A binder for this site on a bacterial XRE family transcriptional regulator has to cover exposed hydrophobic side chains without stranding the charged and polar groups among them. It must also fit a surface built from both helices and loops. The binder here is a nanobody, numbered sequentially along its chain, as is the target.

Target: MTVDYETSSGNVFADLGLDNADELFIRAQLGIQVFKIIRERNLTQKDAAELLGIKQPEVSAIMCGKFDRFSQERLIGFLNRLEQKVVIQVSPHLEGEPYQHVAIS

Starting nanobody: QLQLVESGGGLVQAGGSLRLSCTASGSTYDMGWFRQGPGKEREFVAVINWGEGTTYYVDSVKGRFTISRDNAKNTLYLQMNSLKSEDTAVYYCAAEGAGRPINLGYWGKGTRVTVSS

Here is the predicted structure of the unmutated complex.
Amino acid sequence: MTVDYETSSGNVFADLGLDNADELFIRAQLGIQVFKIIRERNLTQKDAAELLGIKQPEVSAIMCGKFDRFSQERLIGFLNRLEQKVVIQVSPHLEGEPYQHVAIS
Amino acid sequence: QLQLVESGGGLVQAGGSLRLSCTASGSTYDMGWFRQGPGKEREFVAVINWGEGTTYYVDSVKGRFTISRDNAKNTLYLQMNSLKSEDTAVYYCAAEGAGRPINLGYWGKGTRVTVSS
Repeated sequence: MTVDYETSSGNVFADLGLDNADELFIRAQLGIQVFKIIRERNLTQKDAAELLGIKQPEVSAIMCGKFDRFSQERLIGFLNRLEQKVVIQVSPHLEGEPYQHVAIS
Repeated sequence: QLQLVESGGGLVQAGGSLRLSCTASGSTYDMGWFRQGPGKEREFVAVINWGEGTTYYVDSVKGRFTISRDNAKNTLYLQMNSLKSEDTAVYYCAAEGAGRPINLGYWGKGTRVTVSS
């Protein structure tokens, strides 16, 4: 049986949000980028919904800063649909830095 | 491991101002404020990026709230002006900091802001 990574990992952590504050912070960082691009392009919620492949209530949630309801995978997918390249870089961890980090270029 | 302590919440009348503070126990990267109103889910309010200090705000607070940080004091601020009843919430400080083994984000316990009409 192939378990879809998107479904199993993202939904489980969203449901347990109180137990994974760092994962929720990554969602916030990705969500802020989605929010910012939609606003900067002056997309209507209808146009954003079509572009992101979601319904308008979900776009409204994004524009109100409610990012906890979206998995990291979904948020990355939204960025891809907004023509953004997402690069995941793995490097040795150095003391005093986070293990995961969202950097915006 | 990283601890975030918020302060400055309280009761204020609509149109008033409050300044929230959040002191971090160690070095941080991006920091921000989130809030959760009565019966509502937590929502983004403002973030300040590490390095250049670029700020972003949700539209409902833009022009009224100002996020800033003092790196020498490891302290994040939120200046809240022209407060409205819909700003009533528990405000949470959030920071990206060093965690082990996989923790990247940290949250404070929150400080309550109540805006009376």

All structures and effects on binding come from computer prediction, not from measurement. Each candidate alters the working design, meaning the best nanobody so far.

## Candidate 1

The starting nanobody has no reliable placement on the target, so Glu96 has no defined partner. What does Glu96Gln do?

It comes out ahead in the prediction and becomes the working design. Gln96 rests against target Phe25. Removing a negative charge probably makes it easier to approach this ring and its acidic surroundings.

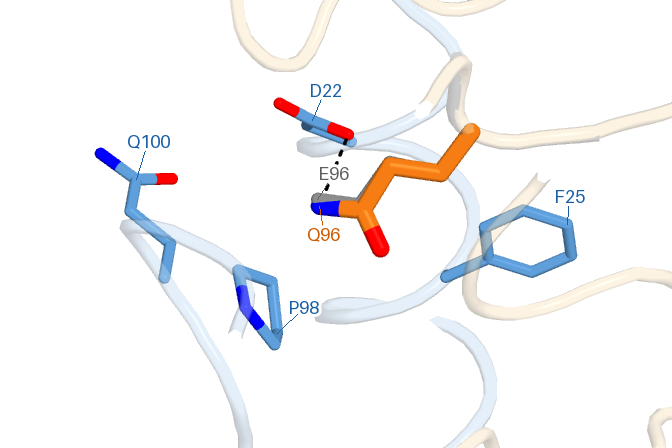
Glu96Gln, with the old side chain gray, the new one orange, and target Asp22, Phe25, Pro98 and Gln100 blue. Here and below, any dashes link polar atoms that lie close in one sampled model; only those that persist from model to model count as bonds in the text.

## Candidate 2

Gln96 meets target Phe25, while Gly105 grazes target Ala21 and Asp22. How does Gln96Asn + Gly105Val fare?

Predicted binding is far worse, and no dependable complex emerges. Shorter reach at 96 or crowding at 105 could be responsible.

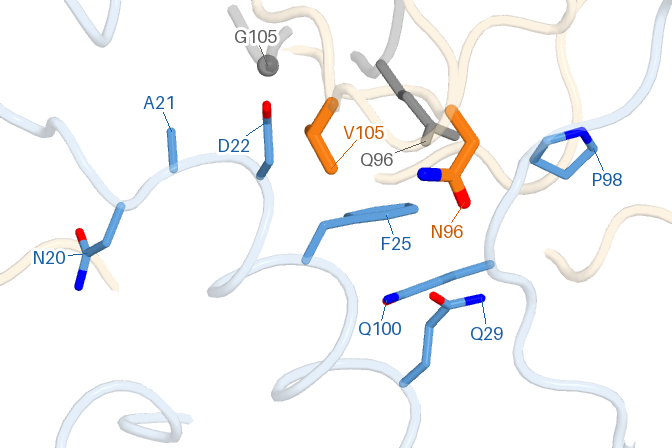
Gln96Asn + Gly105Val near target Ala21, Asp22 and Phe25.

## Candidate 3

What if Gly105Ser alone changes that light contact with target Ala21 and Asp22?

The candidate is predicted to bind worse. Ser105 hydrogen-bonds to the backbone of target Asp22 and touches target Phe25, so the contacts do not explain the loss. Glycine's backbone freedom may matter more.

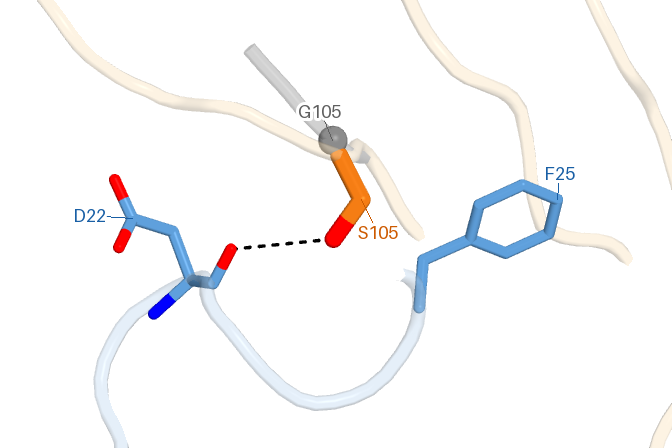
Gly105Ser beside target Asp22 and Phe25.

## Candidate 4

Tyr29 lies against target Gly96, Glu97 and Pro98, while Arg100 has no lasting partner. What follows from Tyr29Gly + Arg100Gly?

The pair falls far behind in the prediction, with no settled placement. Two glycines may loosen the binder's loops, besides removing the tyrosine's packing surface.

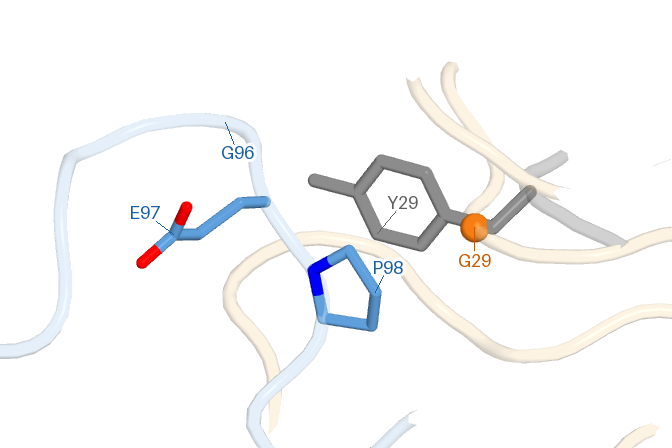
Tyr29Gly with target Gly96, Glu97 and Pro98.

## Candidate 5

Leu104 and Gly105 both brush target Asp22, and Gly105 also brushes target Ala21. Does Leu104Ile + Gly105Ile suit this spot?

It is predicted to bind much worse, and its contacts cannot be trusted. Adjacent side chains that branch near the backbone may constrain this stretch too much.

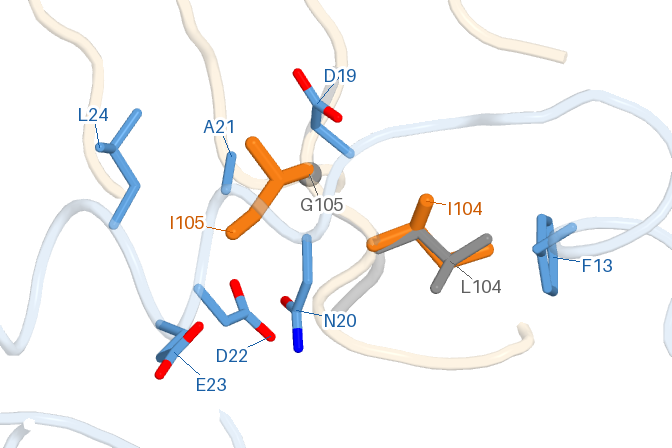
Leu104Ile + Gly105Ile overlaid on the earlier complex near target Ala21 and Asp22.

## Candidate 6

Pro101 makes no consistent contact, and Asn103 leans on target Pro98. What comes of Pro101Val + Asn103Leu?

The prediction puts it behind, without a clear docking position. Losing either proline's rigidity or asparagine's polar amide could alter the binder's loop.

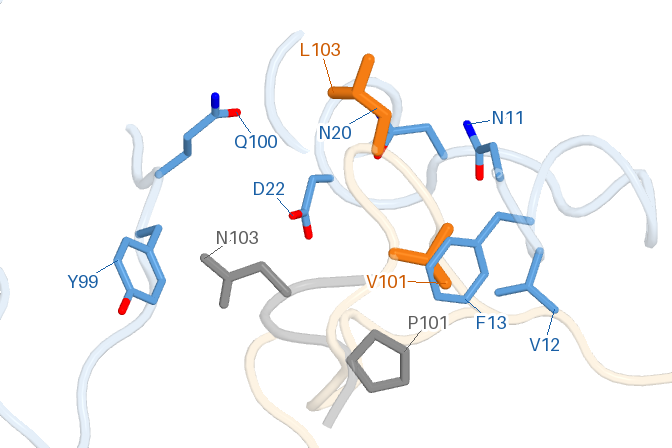
Pro101Val + Asn103Leu overlaid near target Asp22, Tyr99 and Gln100.

## Candidate 7

With Asn103 against target Pro98 and Leu104 just reaching target Asp22, how does Asn103Ile + Leu104Phe do?

It comes out far behind in the prediction and has no reliable orientation. The added hydrophobic bulk may fit poorly, though this pair alone cannot show which mutation is responsible.

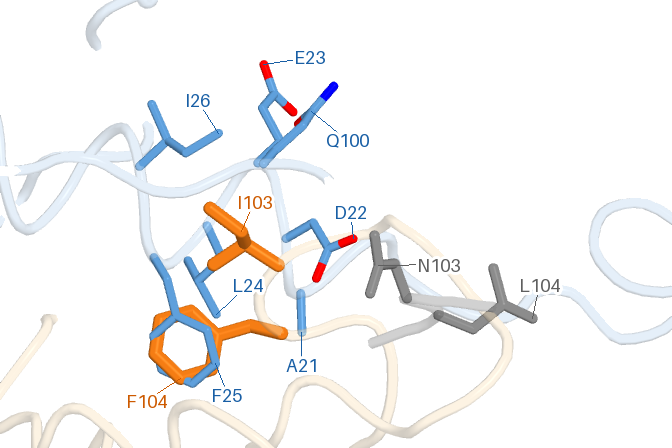
Asn103Ile + Leu104Phe overlaid near target Asp22, Glu23 and Gln100.

## Candidate 8

Asp30 sits against target Phe25. What happens when Asp30Tyr puts a second ring there?

Modelled binding is far worse, and the placement becomes uncertain. An aromatic neighbour does not guarantee stacking, and there may be room only for a short side chain.

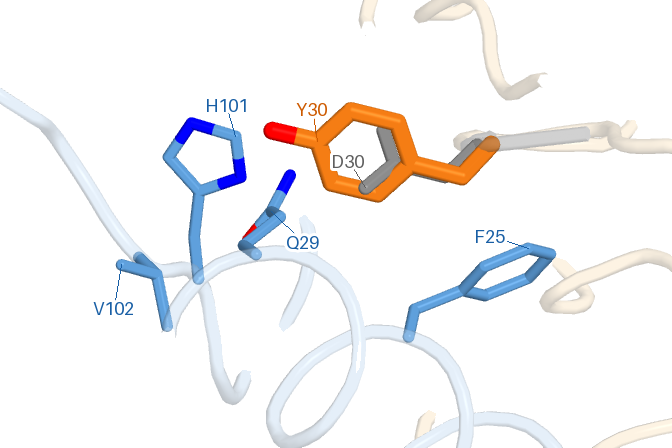
Asp30Tyr overlaid near target Phe25, Gln29 and His101.

## Candidate 9

Asp30Phe + Leu104Ile changes the same contact with target Phe25 and the faint one with target Asp22. What is the result?

This candidate is also predicted to bind far worse, with no convincing complex. That fits a poor tolerance for rings at 30, although Ile104 may contribute.

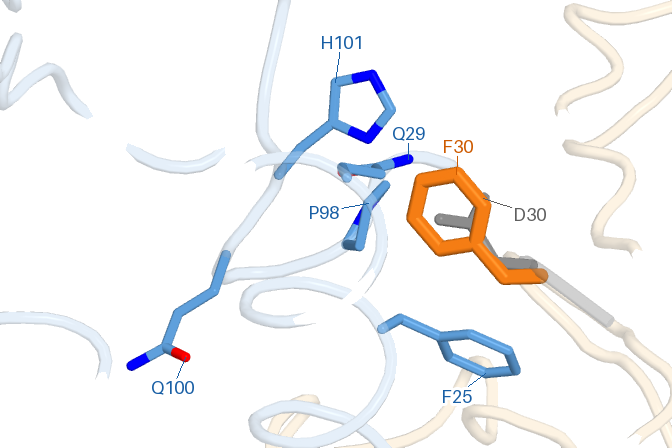
Asp30Phe overlaid near target Phe25, Gln29 and Pro98.

## Candidate 10

Pro101 lacks a regular partner on the target. What does Pro101Met change?

It comes out behind in the prediction. The nanobody shifts and Met101 grazes target Tyr99. Tyr29 hydrogen-bonds to the backbone of target Gly96, Ala98 meets that same glycine, and Gln96 reaches target Pro98. These gains do not explain the loss, which may reflect proline's role in shaping the loop.

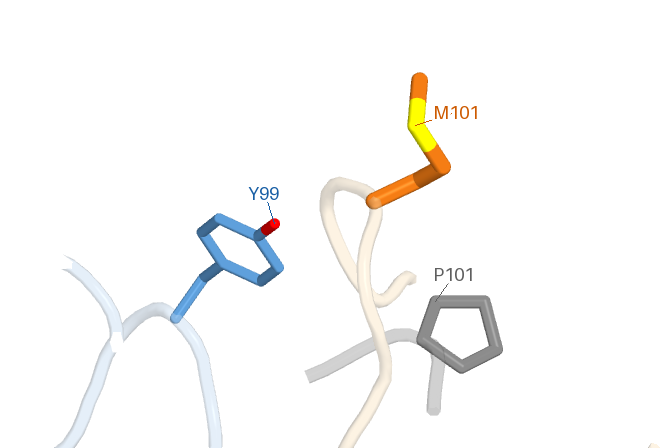
Pro101Met beside target Tyr99.

## Candidate 11

Tyr29 spans target Gly96, Glu97 and Pro98. How does Tyr29Thr compare?

Predicted binding is worse. Thr29 keeps only target Pro98, and binder Ile102 loses its contact with target Tyr99. Threonine seems too small to cover this target loop.

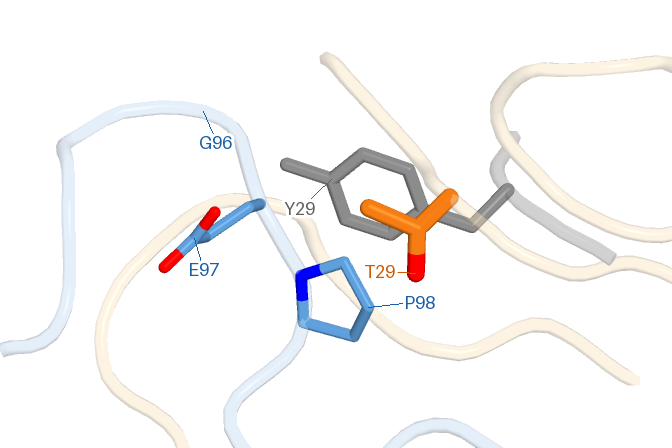
Tyr29Thr with target Gly96, Glu97 and Pro98.

## Candidate 12

What does Asn103Ile do by itself, where the asparagine rests on target Pro98?

It lands far behind in the prediction, with no trustworthy placement, so this mutation is costly even without Phe104. Asparagine's polarity or backbone preferences may support the binder's loop.

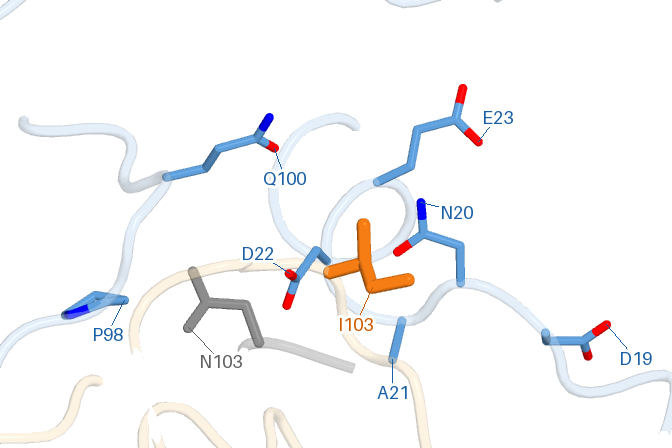
Asn103Ile overlaid near target Asp22, Pro98 and Gln100.

## Candidate 13

Leu104 only skims target Asp22. What does the larger side chain of Leu104Trp bring?

The candidate is predicted to bind worse, and its position is unresolved. A broad, rigid ring may fit poorly beside this acidic part of the helix.

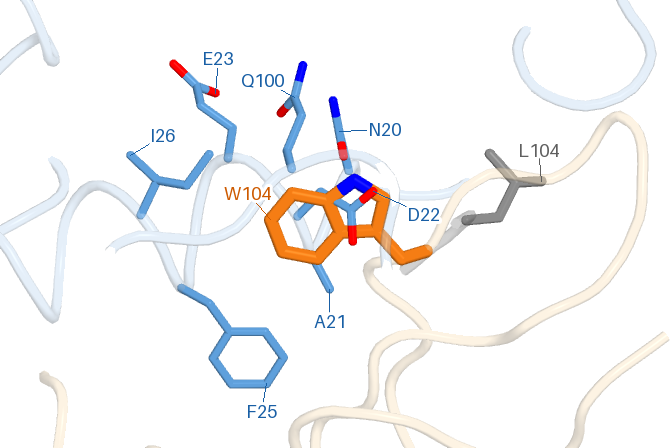
Leu104Trp overlaid near target Asp22, Glu23 and Ile26.

## Candidate 14

How does Leu104Phe, with a smaller ring, handle the same slight contact with target Asp22?

The prediction places it far behind, again without a dependable complex. Since phenylalanine costs more than tryptophan, shape probably matters more than size alone.

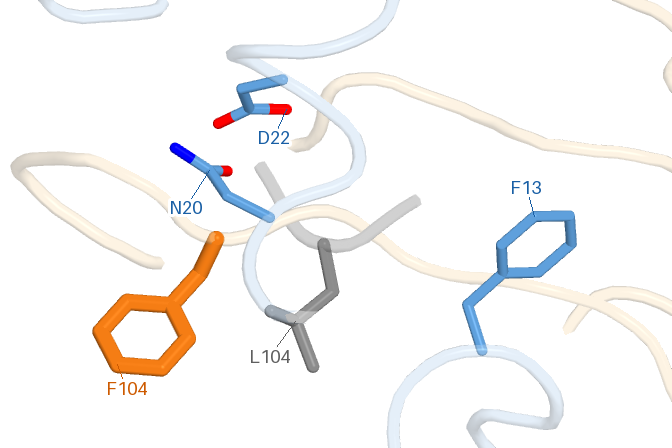
Leu104Phe with target Phe13, Asn20 and Asp22.

## Candidate 15

Trp50 donates a hydrogen bond to the backbone of target Gly96. What is the effect of Trp50His?

It is predicted to bind better and is carried forward. His50 has no persistent target contact, but the nanobody shifts: Tyr29 gains target His101, Gln96 gains target Pro98, and Ala98 gains target Gly96. The smaller ring may let other residues settle against the target loop.

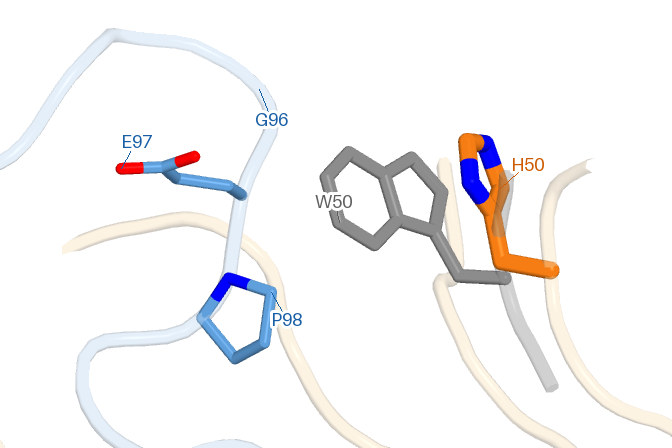
Trp50His near target Gly96, Glu97 and Pro98.

## Candidate 16

Asp30 and Ala94 both touch target Phe25, and Asp30 now hydrogen-bonds to target Gln29. Where does Asp30Ser + Ala94Leu land?

It comes out behind in the prediction. Both positions keep target Phe25 and Leu94 adds target Ala21, but the hydrogen bond is gone. That loss, or crowding by leucine, may outweigh the extra packing.

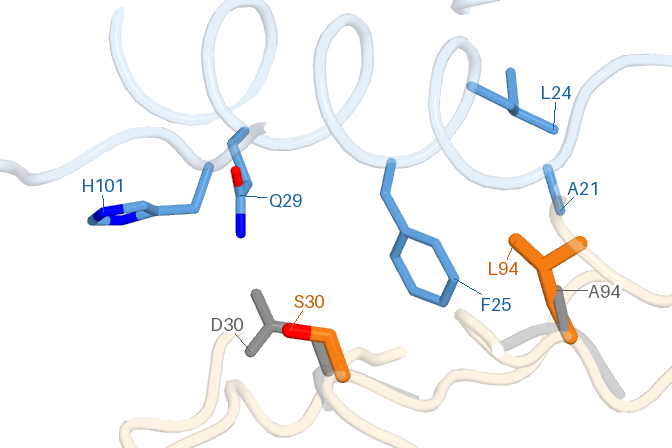
Asp30Ser + Ala94Leu with target Ala21, Phe25 and Gln29.

## Candidate 17

Val47 contacts target Phe25, while Ala98 lies on target Gly96 and Glu97. What does Val47Leu + Ala98Asn yield?

The pair comes out ahead in the prediction and joins the working design. Leu47 reaches target Ile32 as well as Phe25, while Asn98 keeps only target Gly96. Elsewhere, binder Phe44 meets target Phe35, Gln96 hydrogen-bonds to target Gln29, and Leu104 settles onto target Asp22. Leucine may fill the hydrophobic patch better, but neither mutation is tested alone.

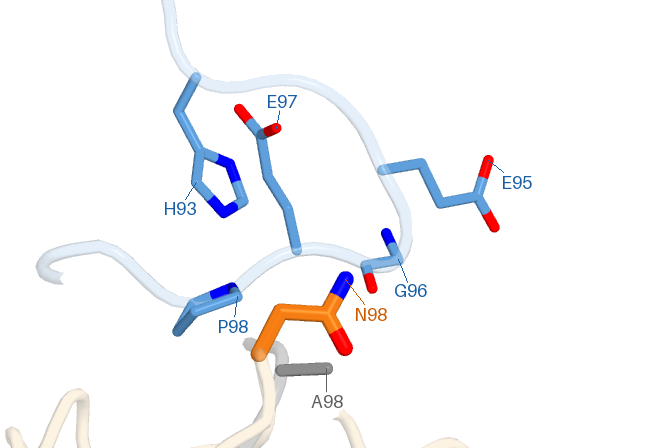
Ala98Asn near target Glu95, Gly96 and Glu97.

## Candidate 18

Leu104 now nestles against target Asp22, Glu23 and Gln100. How does Leu104Phe fare in this setting?

It is predicted to bind worse. Phe104 makes only glancing contact with target Ala21 and Asp22, suggesting that a flat ring cannot reproduce leucine's fit.

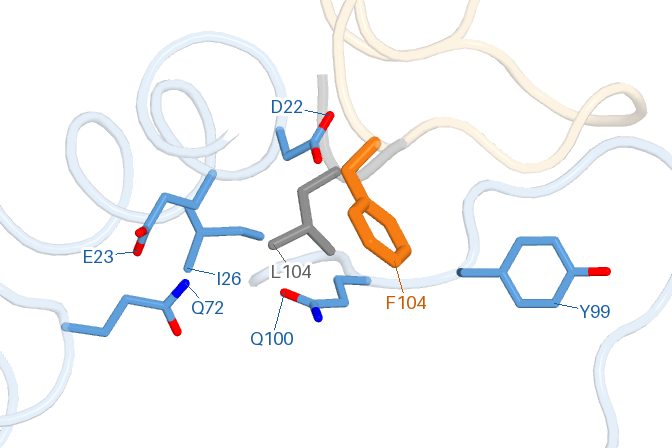
Leu104Phe with target Asp22, Glu23 and Gln100.

## What the predictions favor

The best design overall is candidate 17, carrying Val47Leu + Trp50His + Glu96Gln + Ala98Asn. It is predicted to bind far better than the start, with moderate confidence in the modelled interface.

Final nanobody: QLQLVESGGGLVQAGGSLRLSCTASGSTYDMGWFRQGPGKEREFVALINHGEGTTYYVDSVKGRFTISRDNAKNTLYLQMNSLKSEDTAVYYCAAQGNGRPINLGYWGKGTRVTVSS

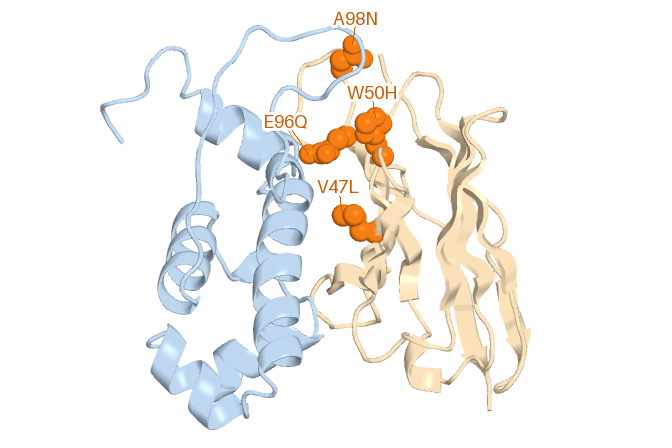
The final complex, with the target pale blue, the binder pale orange and the mutated side chains as orange spheres.

The predictions favor hydrophobic cover for the target's helices. Binder Asp30, Leu47, Ala94 and Gln96 surround target Phe25. Binder Phe44, Leu47 and Tyr56 cover target Ile32, while binder Phe34 and Trp107 meet target Leu24.

Polar contacts frame this patch. Binder Asp30 and Gln96 hydrogen-bond to target Gln29, and the backbones of binder Phe44 and Gly105 pair with those of target Gly65 and Asp22. Binder Glu41, Arg42 and Asp59 form salt bridges with target Arg69, Asp68 and Arg39, respectively, though no candidate tests them.

On the binder, the predictions favor neutral glutamine at 96, a broad tyrosine at 29 against the target loop, and histidine over tryptophan at 50, with Leu47 and Asn98 supported as a pair. They also favor keeping Asp30, Pro101, Asn103, Leu104 and Gly105. They disfavor rings at 30 or 104, branched hydrophobic residues at 103, and even a small side chain at 105, despite the contacts it adds.